# Shaping a nanobody against magnesium chelatase

A loop tyrosine, flanked by a tryptophan and lying just beyond a helix, was the landmark of this site on magnesium chelatase from Cyanophyceae. All structures and binding outcomes here were computed predictions, not measurements.

Target sequence: MDNWIYEDTNETFIKDEEMQKRLMNLNPHSFRKIVSTLLEMNGRGYWETSEENLDRLRELYQEVENRIEGIE

Starting nanobody, numbered sequentially along its chain: QVQLQESGGGLVQAGGSLRLSCAVSGSTSNIQALGWYRQAPGKQREFVASILIEGITLYRDSVKGRFTISRDNAKNTVYLQMNSLKPEDTAVYYCNALALKGPRSTEFEDYWGQGTQVTVSS

Structure prediction before any mutation:
């Protein structure tokens, strides 16, 4: 089916650029929801991560927004 | 419009196990993440574990390998299996749902359950 499941992935997801590329290409709308949800959880103080990881998530958000809008 | 009800808390000896459940009801289609948070007396509420609708799981480092979050979509229930419990795990555990306000919205809202007490004795 089209479910996409990763266990124990919070550090692995942010650090694995190959996985990021594959997921963004396969389903960019789901990818955007993942990234925006992680950023929202951090903004609400619901989980903590490094500034480096937050900067990476912000970059990924912009990248997927551009891909969805076709601006690349 | 989302209701969360936790269950499964209790008193357990160190090294023991508990399984928490959070039954989710109401308007569940826009939920993006379900998770567990805990608050010990005199401390701030802290993240424990979360599962995103896409299946990504997140864990606080201190519980990784001991706790497992899982979801039963048919029952709209999220579980926290807590193994190898330690006295420092003693807290009220809260279920949280983070949802988008609508199918095309970029705004989030959250919902909290009432909490269930977990007490781990040494």
């Amino acid at each position: 089916m089209d479910n996409w499941i990763y266990e124990d992935t919070n550090e692995t997801f942010i650090k694995d650029e190959e996985m990021q590329k594959r997921l963004m290409n396969l389903n960019p709308h789901s990818f955007r929801k993942i990234v925006s949800t992680l950023l929202e959880m951090n903004g609400r103080g619901y989980w903590e991560t490094s500034e480096e990881n937050l900067d990476r998530l912000r970059e990924l958000y912009q990248e997927v927004e551009n891909r969805i809008e076709g601006i690349e | 419009q989302v209701q969360l009800q936790e269950s499964g808390g209790g008193l357990v000896q160190a090294g023991g196990s508990l399984r928490l459940s959070c039954a989710v009801s109401g308007s569940t289609s826009n939920i993006q993440a379900l998770g567990w948070y805990r608050q010990a007396p005199g401390k701030q509420r802290e993240f424990v574990a979360s599962i995103l609708i896409e299946g990504i799981t997140l864990y606080r480092d201190s519980v990784k390998g001991r706790f497992t979050i899982s979801r039963d979509n048919a029952k709209n229930t999220v579980y926290l299996q807590m193994n190898s419990l330690k006295p420092e795990d003693t807290a009220v555990y809260y279920c949280n749902a983070l949802a988008l306000k609508g199918p095309r919205s970029t705004e989030f809202e959250d919902y909290w359950g009432q909490g269930t007490q977990v007490t781990v004795s040494s």

That tyrosine, target Y46, was surrounded by binder Y37, F47, D110 and W112. The binder's CDR3 met target S36, T37, E40 and R44, while CDR2 covered the hydrophobic target residues I34 and L38. Each design was built on and compared with the best so far, called the baseline.

## 1. L58Y

Due to L58Y, the predicted interaction was undermined. In CDR2, L58 had rested against target L38. Tyrosine kept that contact and reached target N10 and W47, but binder F47 lost its hold on W47. The larger ring may have displaced a useful neighbour.

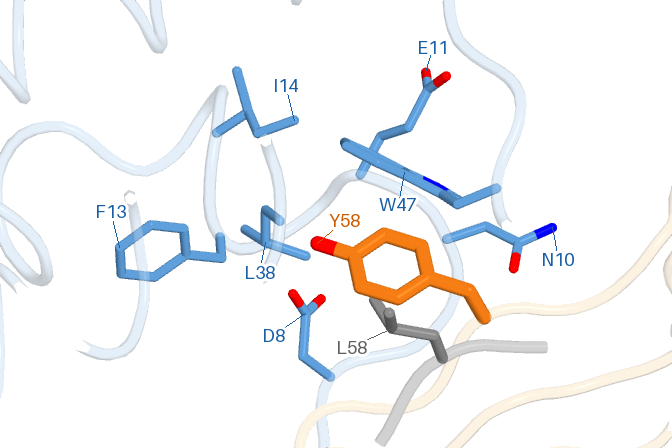
L58Y, with the old side chain gray, the new one orange, and target residues including N10, L38 and W47 blue. These views use one predicted model apiece and draw its polar contacts as dashes; some don't hold up in repeat predictions, and the text doesn't count them.

## 2. F108M

Predicted binding by the F108M variant trailed that of the baseline. The CDR3 phenylalanine had lain across target S36, T37 and E40. Methionine preserved the backbone hydrogen bond to target R44 but lost S36, suggesting that a broad ring covered this helix better.

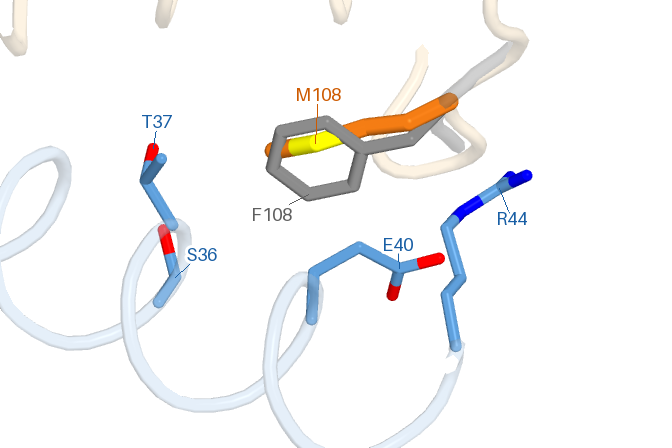
F108M beside target S36, T37, E40 and R44.

## 3. I53L+A99G

With I53L+A99G in place, modelled binding rose, and this became the baseline. In CDR2, I53 had made no lasting contact, whereas leucine reached target K33 and I34. Binder E54 gained target L23 and a hydrogen bond to target S30, and binder Q32 gained K33, although binder L52 lost I34. Position 99 in CDR3 had no steady partner before or after. The contacts pointed to leucine, but neither edit was tested alone.

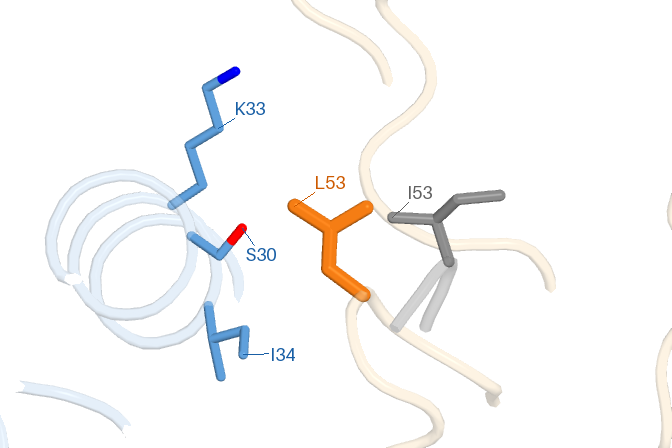
I53L beside target S30, K33 and I34.

## 4. G55V+F108R

The takeaway for G55V+F108R: predicted binding deteriorated sharply. G55 in CDR2 had only grazed target Y6, while binder F108 had covered the target helix. The variant could not be placed reliably, so no new contacts were available to explain the loss.

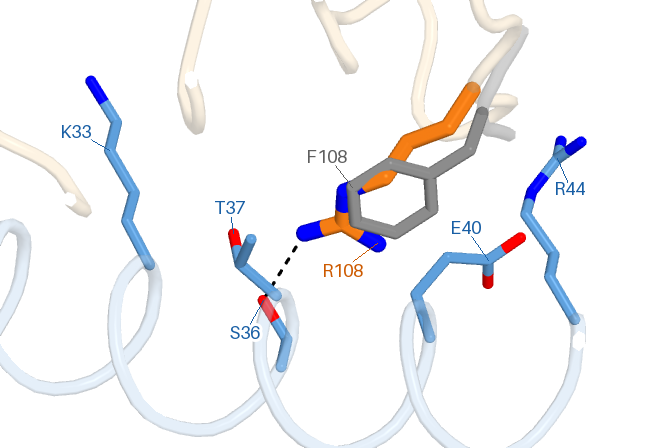
F108R with target K33, S36, T37, E40 and R44.

## 5. L53V+T57I

Due to L53V+T57I, the modelled interaction weakened. Valine lost target K33 and I34, and the recent gains at binder Q32 and E54 vanished. Also in CDR2, position 57 traded a hydrogen bond to the backbone of target Y6 for one between its backbone and that of target D8. Valine behaved like the original isoleucine, hinting that branching near the backbone suited position 53 poorly.

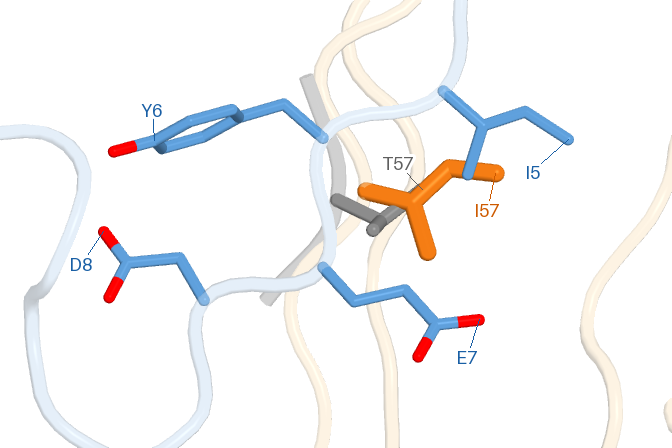
T57I beside target I5, Y6, E7 and D8.

## 6. F108R

Computed binding by the F108R variant fell short of the baseline's. Arginine formed a hydrogen bond to target S36 but lost target T37, and binder I56 lost target M19. A positive charge beside target E40 apparently could not replace the ring. The milder decline than in design 4 suggested that G55V had added harm there.

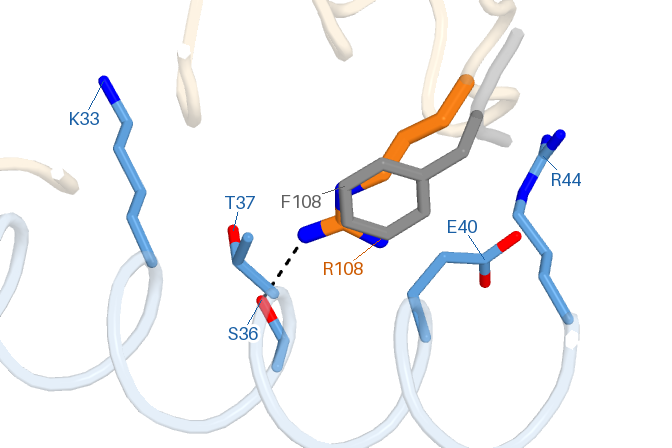
F108R near target S36, T37, E40 and R44.

## 7. Y59N+D110F

With Y59N+D110F in place, predicted binding fell steeply. Y59 in CDR2 had brushed target D8, while D110 in CDR3 had formed a salt bridge with target R44 and a hydrogen bond to target Y46. Phenylalanine's side chain could supply neither bond, but without a trustworthy model of the complex the cause remained open.

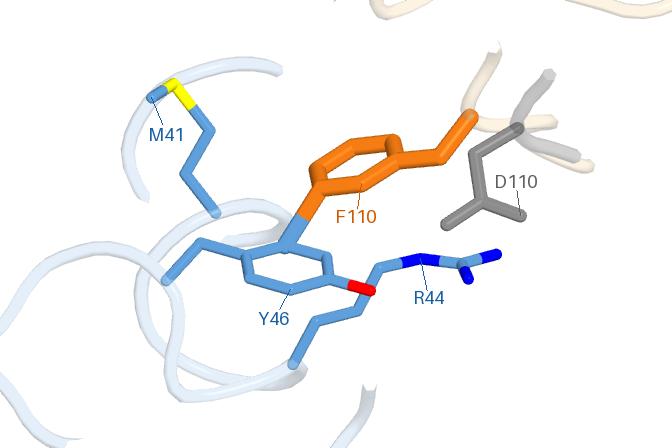
D110F beside target M41, R44 and Y46.

## 8. L53F+L58I

For L53F+L58I, the takeaway was much poorer predicted binding. Phenylalanine lost target K33 and I34, and binder E54 lost its hydrogen bond to target S30. Isoleucine kept target L38 and gained N10 but gave up D8, M41 and W47. Both replacements were hydrophobic, so shape probably mattered.

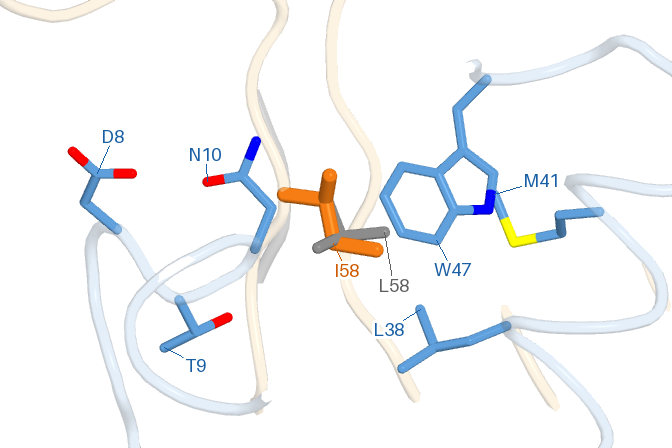
L58I among target D8, N10, L38, M41 and W47.

## 9. S50D+E54V

Due to S50D+E54V, the computed interaction was severely undermined, and no dependable arrangement emerged. In CDR2, S50 had skimmed target M41, and E54 had hydrogen-bonded to target N27 and S30. Placing a charge beside methionine and removing those bonds could each have been costly.

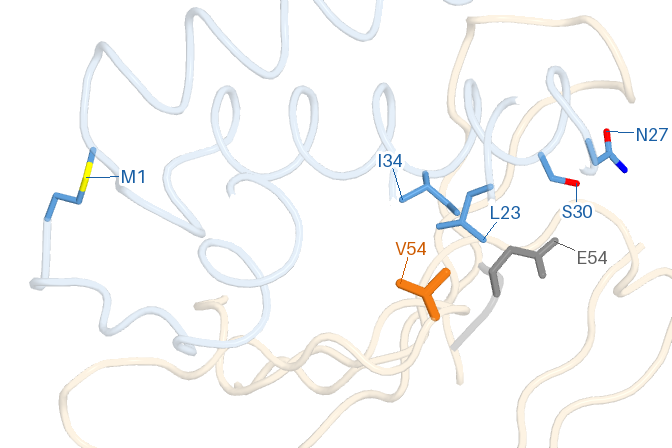
E54V beside target L23, N27, S30 and I34.

## 10. L53N+L58F

Expected binding by the L53N+L58F variant lagged far behind the baseline's. Polar asparagine lost target K33 and I34, and the neighbouring contacts of binder Q32 and E54 again diminished. Phenylalanine retained target L38 and W47 but exchanged D8 and M41 for N10. Neither reproduced leucine's fit.

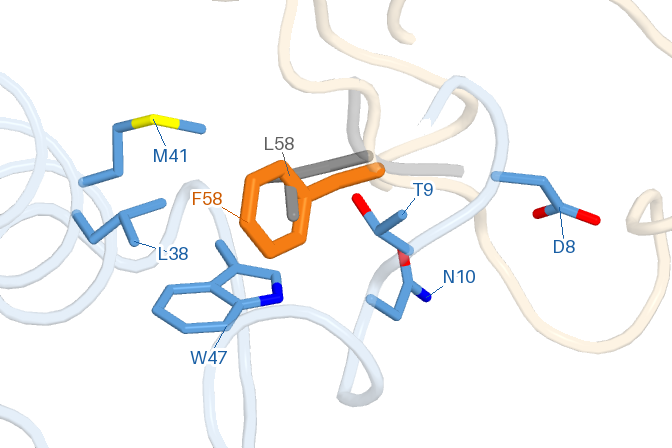
L58F among target D8, N10, L38, M41 and W47.

## 11. Q32Y

With Q32Y in place, predicted binding rose, and the edit joined the baseline. This CDR1 position touched target K33 and T37 both before and after, so its partners did not explain the gain. The ring may have offered a broader surface to the lysine's hydrocarbon stem.

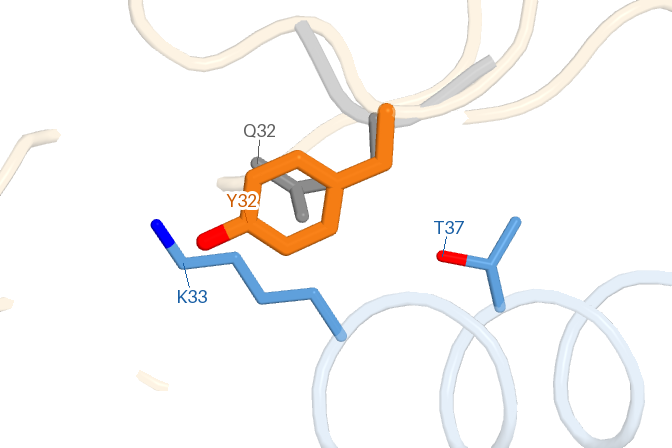
Q32Y beside target K33 and T37.

## 12. E54S+I56R

The takeaway for E54S+I56R: modelled binding deteriorated greatly, leaving no credible placement. In CDR2, I56 had nestled among target Y6, T9, F13 and I34, a largely nonpolar setting likely to disfavor arginine. Serine may also have been too short to reach target S30 as glutamate had.

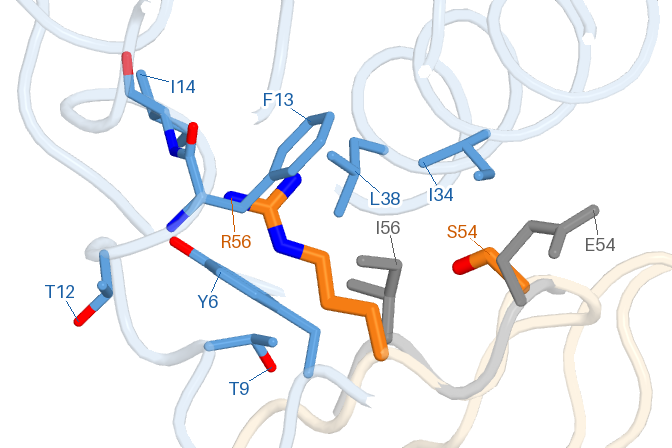
E54S+I56R laid onto the earlier design's pose, with target Y6, T9, F13 and I34.

## 13. S50V+D110S

Due to S50V+D110S, the predicted interaction was reinforced, and both edits were carried forward. Valine settled against target M41, which serine had scarcely reached, a plausible hydrophobic match. Binder L98 also gained M41, and binder E54 gained a hydrogen bond to target N27, though binder L52 and I56 lost target T37 and Y6, respectively.

Serine at 110 gave up the salt bridge to target R44 but kept the hydrogen bond to target Y46. The bridge was thus dispensable in this combination, although neither edit could take sole credit.

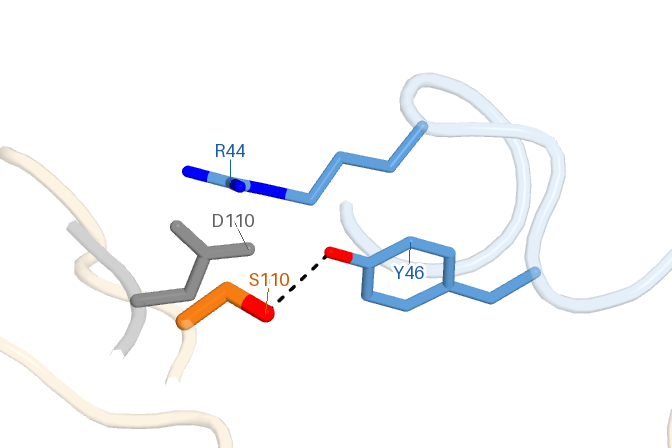
D110S beside target R44 and Y46.

## 14. G55K+Y59Q

Predicted binding by the G55K+Y59Q variant trailed the baseline's by a wide margin. These CDR2 positions had only lightly touched target W4 and N10, respectively, and the variant's placement was too uncertain to explain the result. As in design 4, the loop may have needed glycine's backbone freedom.

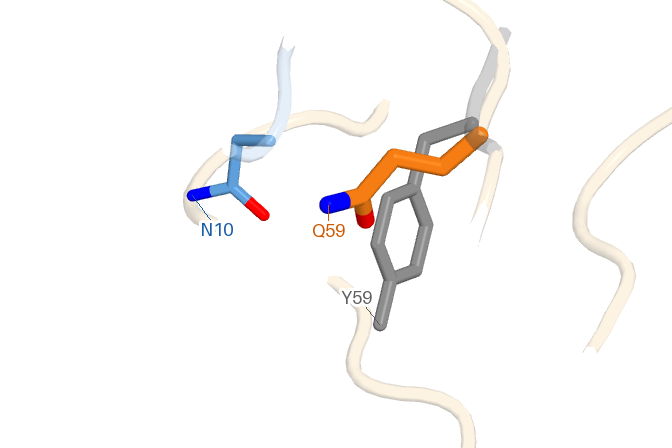
Y59Q laid onto the earlier design's pose, beside target N10.

## 15. E54I

With E54I in place, computed binding fell sharply. Isoleucine kept target L23 and I34 and added W4, but lost the hydrogen bonds to target N27 and S30. Binder I56 also lost target M19. This lone edit gave the clearest evidence for glutamate, whose polar tip apparently supplied something that nonpolar contact could not.

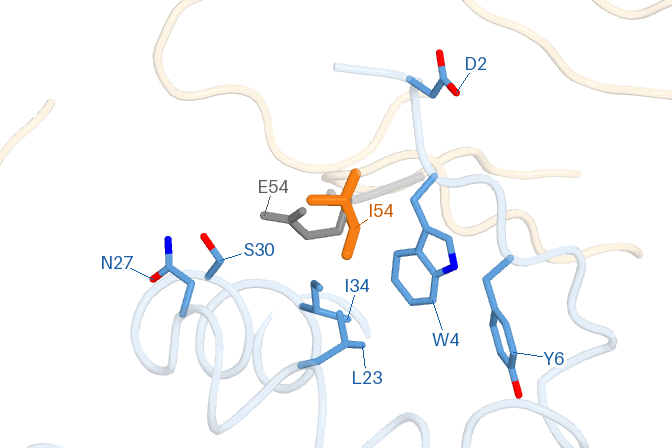
E54I among target W4, L23, N27, S30 and I34.

## 16. E54F+L98Y

For E54F+L98Y, the takeaway was a large drop in predicted binding. Phenylalanine stayed against target L23, S30 and I34 without glutamate's hydrogen bonds. In CDR3, tyrosine kept leucine's target partners E40, M41 and R44 and added T37 and Y46. However, binder Y32 lost T37 and binder V50 lost M41, so crowding may have compounded the missing bonds.

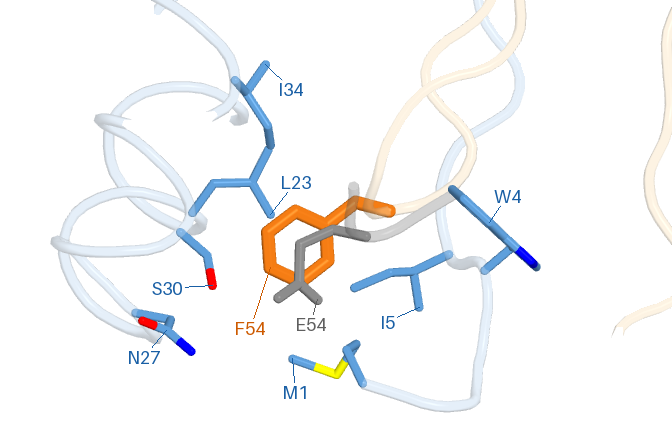
E54F among target I5, L23, N27, S30 and I34.

## 17. L52P

Due to L52P, the modelled interaction was badly undermined. This CDR2 leucine had leaned on target L38, and the variant yielded no reliable complex. Proline, with its restricted backbone and missing amide hydrogen, may have distorted the stretch carrying binder L53 and E54.

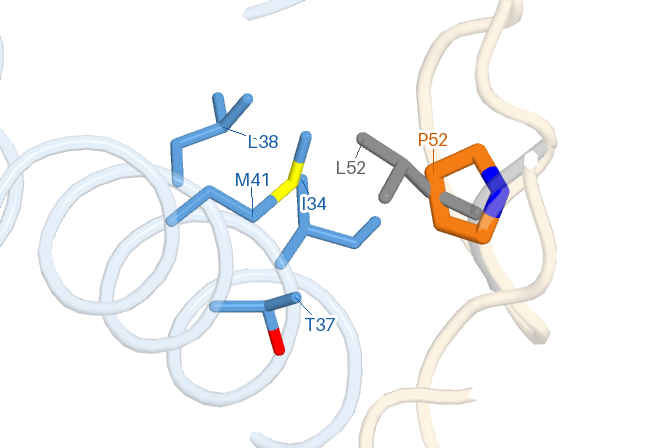
L52P laid onto the earlier design's pose, with target I34, T37, L38 and M41.

## 18. L98I

Predicted binding by the L98I variant resembled that of the baseline, which was retained. Isoleucine exchanged target E40, M41 and R44 for Y46. Binder L52 regained target T37, while binder D61 approached the like charge of target D8. These gains and losses may have cancelled.

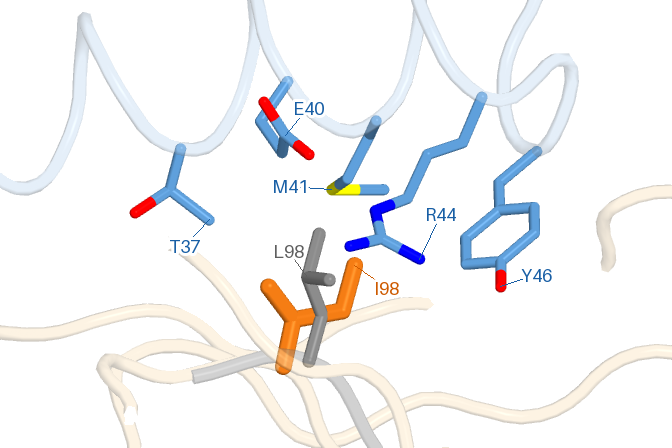
L98I among target E40, M41, R44 and Y46.

## The resulting nanobody

The best was design 13, which carried Q32Y+S50V+I53L+A99G+D110S and was predicted to bind far better than the start, through a confidently modelled interface.

Final sequence: QVQLQESGGGLVQAGGSLRLSCAVSGSTSNIYALGWYRQAPGKQREFVAVILLEGITLYRDSVKGRFTISRDNAKNTVYLQMNSLKPEDTAVYYCNALGLKGPRSTEFESYWGQGTQVTVSS

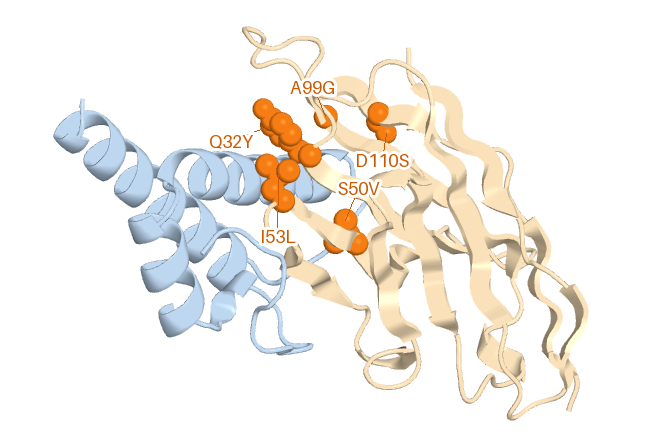
The whole final complex, with the target pale blue, the binder pale orange and side chains differing from the start as orange spheres.

## What this target wanted

The predictions favored a closely fitted CDR2. Leucine at 53 met target K33 and I34, glutamate at 54 hydrogen-bonded to target N27 and S30, and leucines at 52 and 58 covered target L38. The best design also kept glycine at 55 and isoleucine at 56, and set valine at 50 against target M41, though those positions were only edited in pairs.

Along the target helix, the predictions favored aromatic rings at binder 32 and 108, while binder 98 accepted leucine or isoleucine. Target Y46 remained held by the binder's framework Y37 and W112, both untested, and by a small hydrogen-bonding side chain at 110 that did not need a charge.

The predictions argued against a hydrophobic replacement at binder 54, proline at 52, tyrosine at 58, and flexible chains in place of the ring at 108. Paired edits also cast doubt on charges at 50 or 56, bulk at 110, and replacing binder L53 or G55. Larger side chains that reached new target residues at their neighbours' expense were generally disfavored.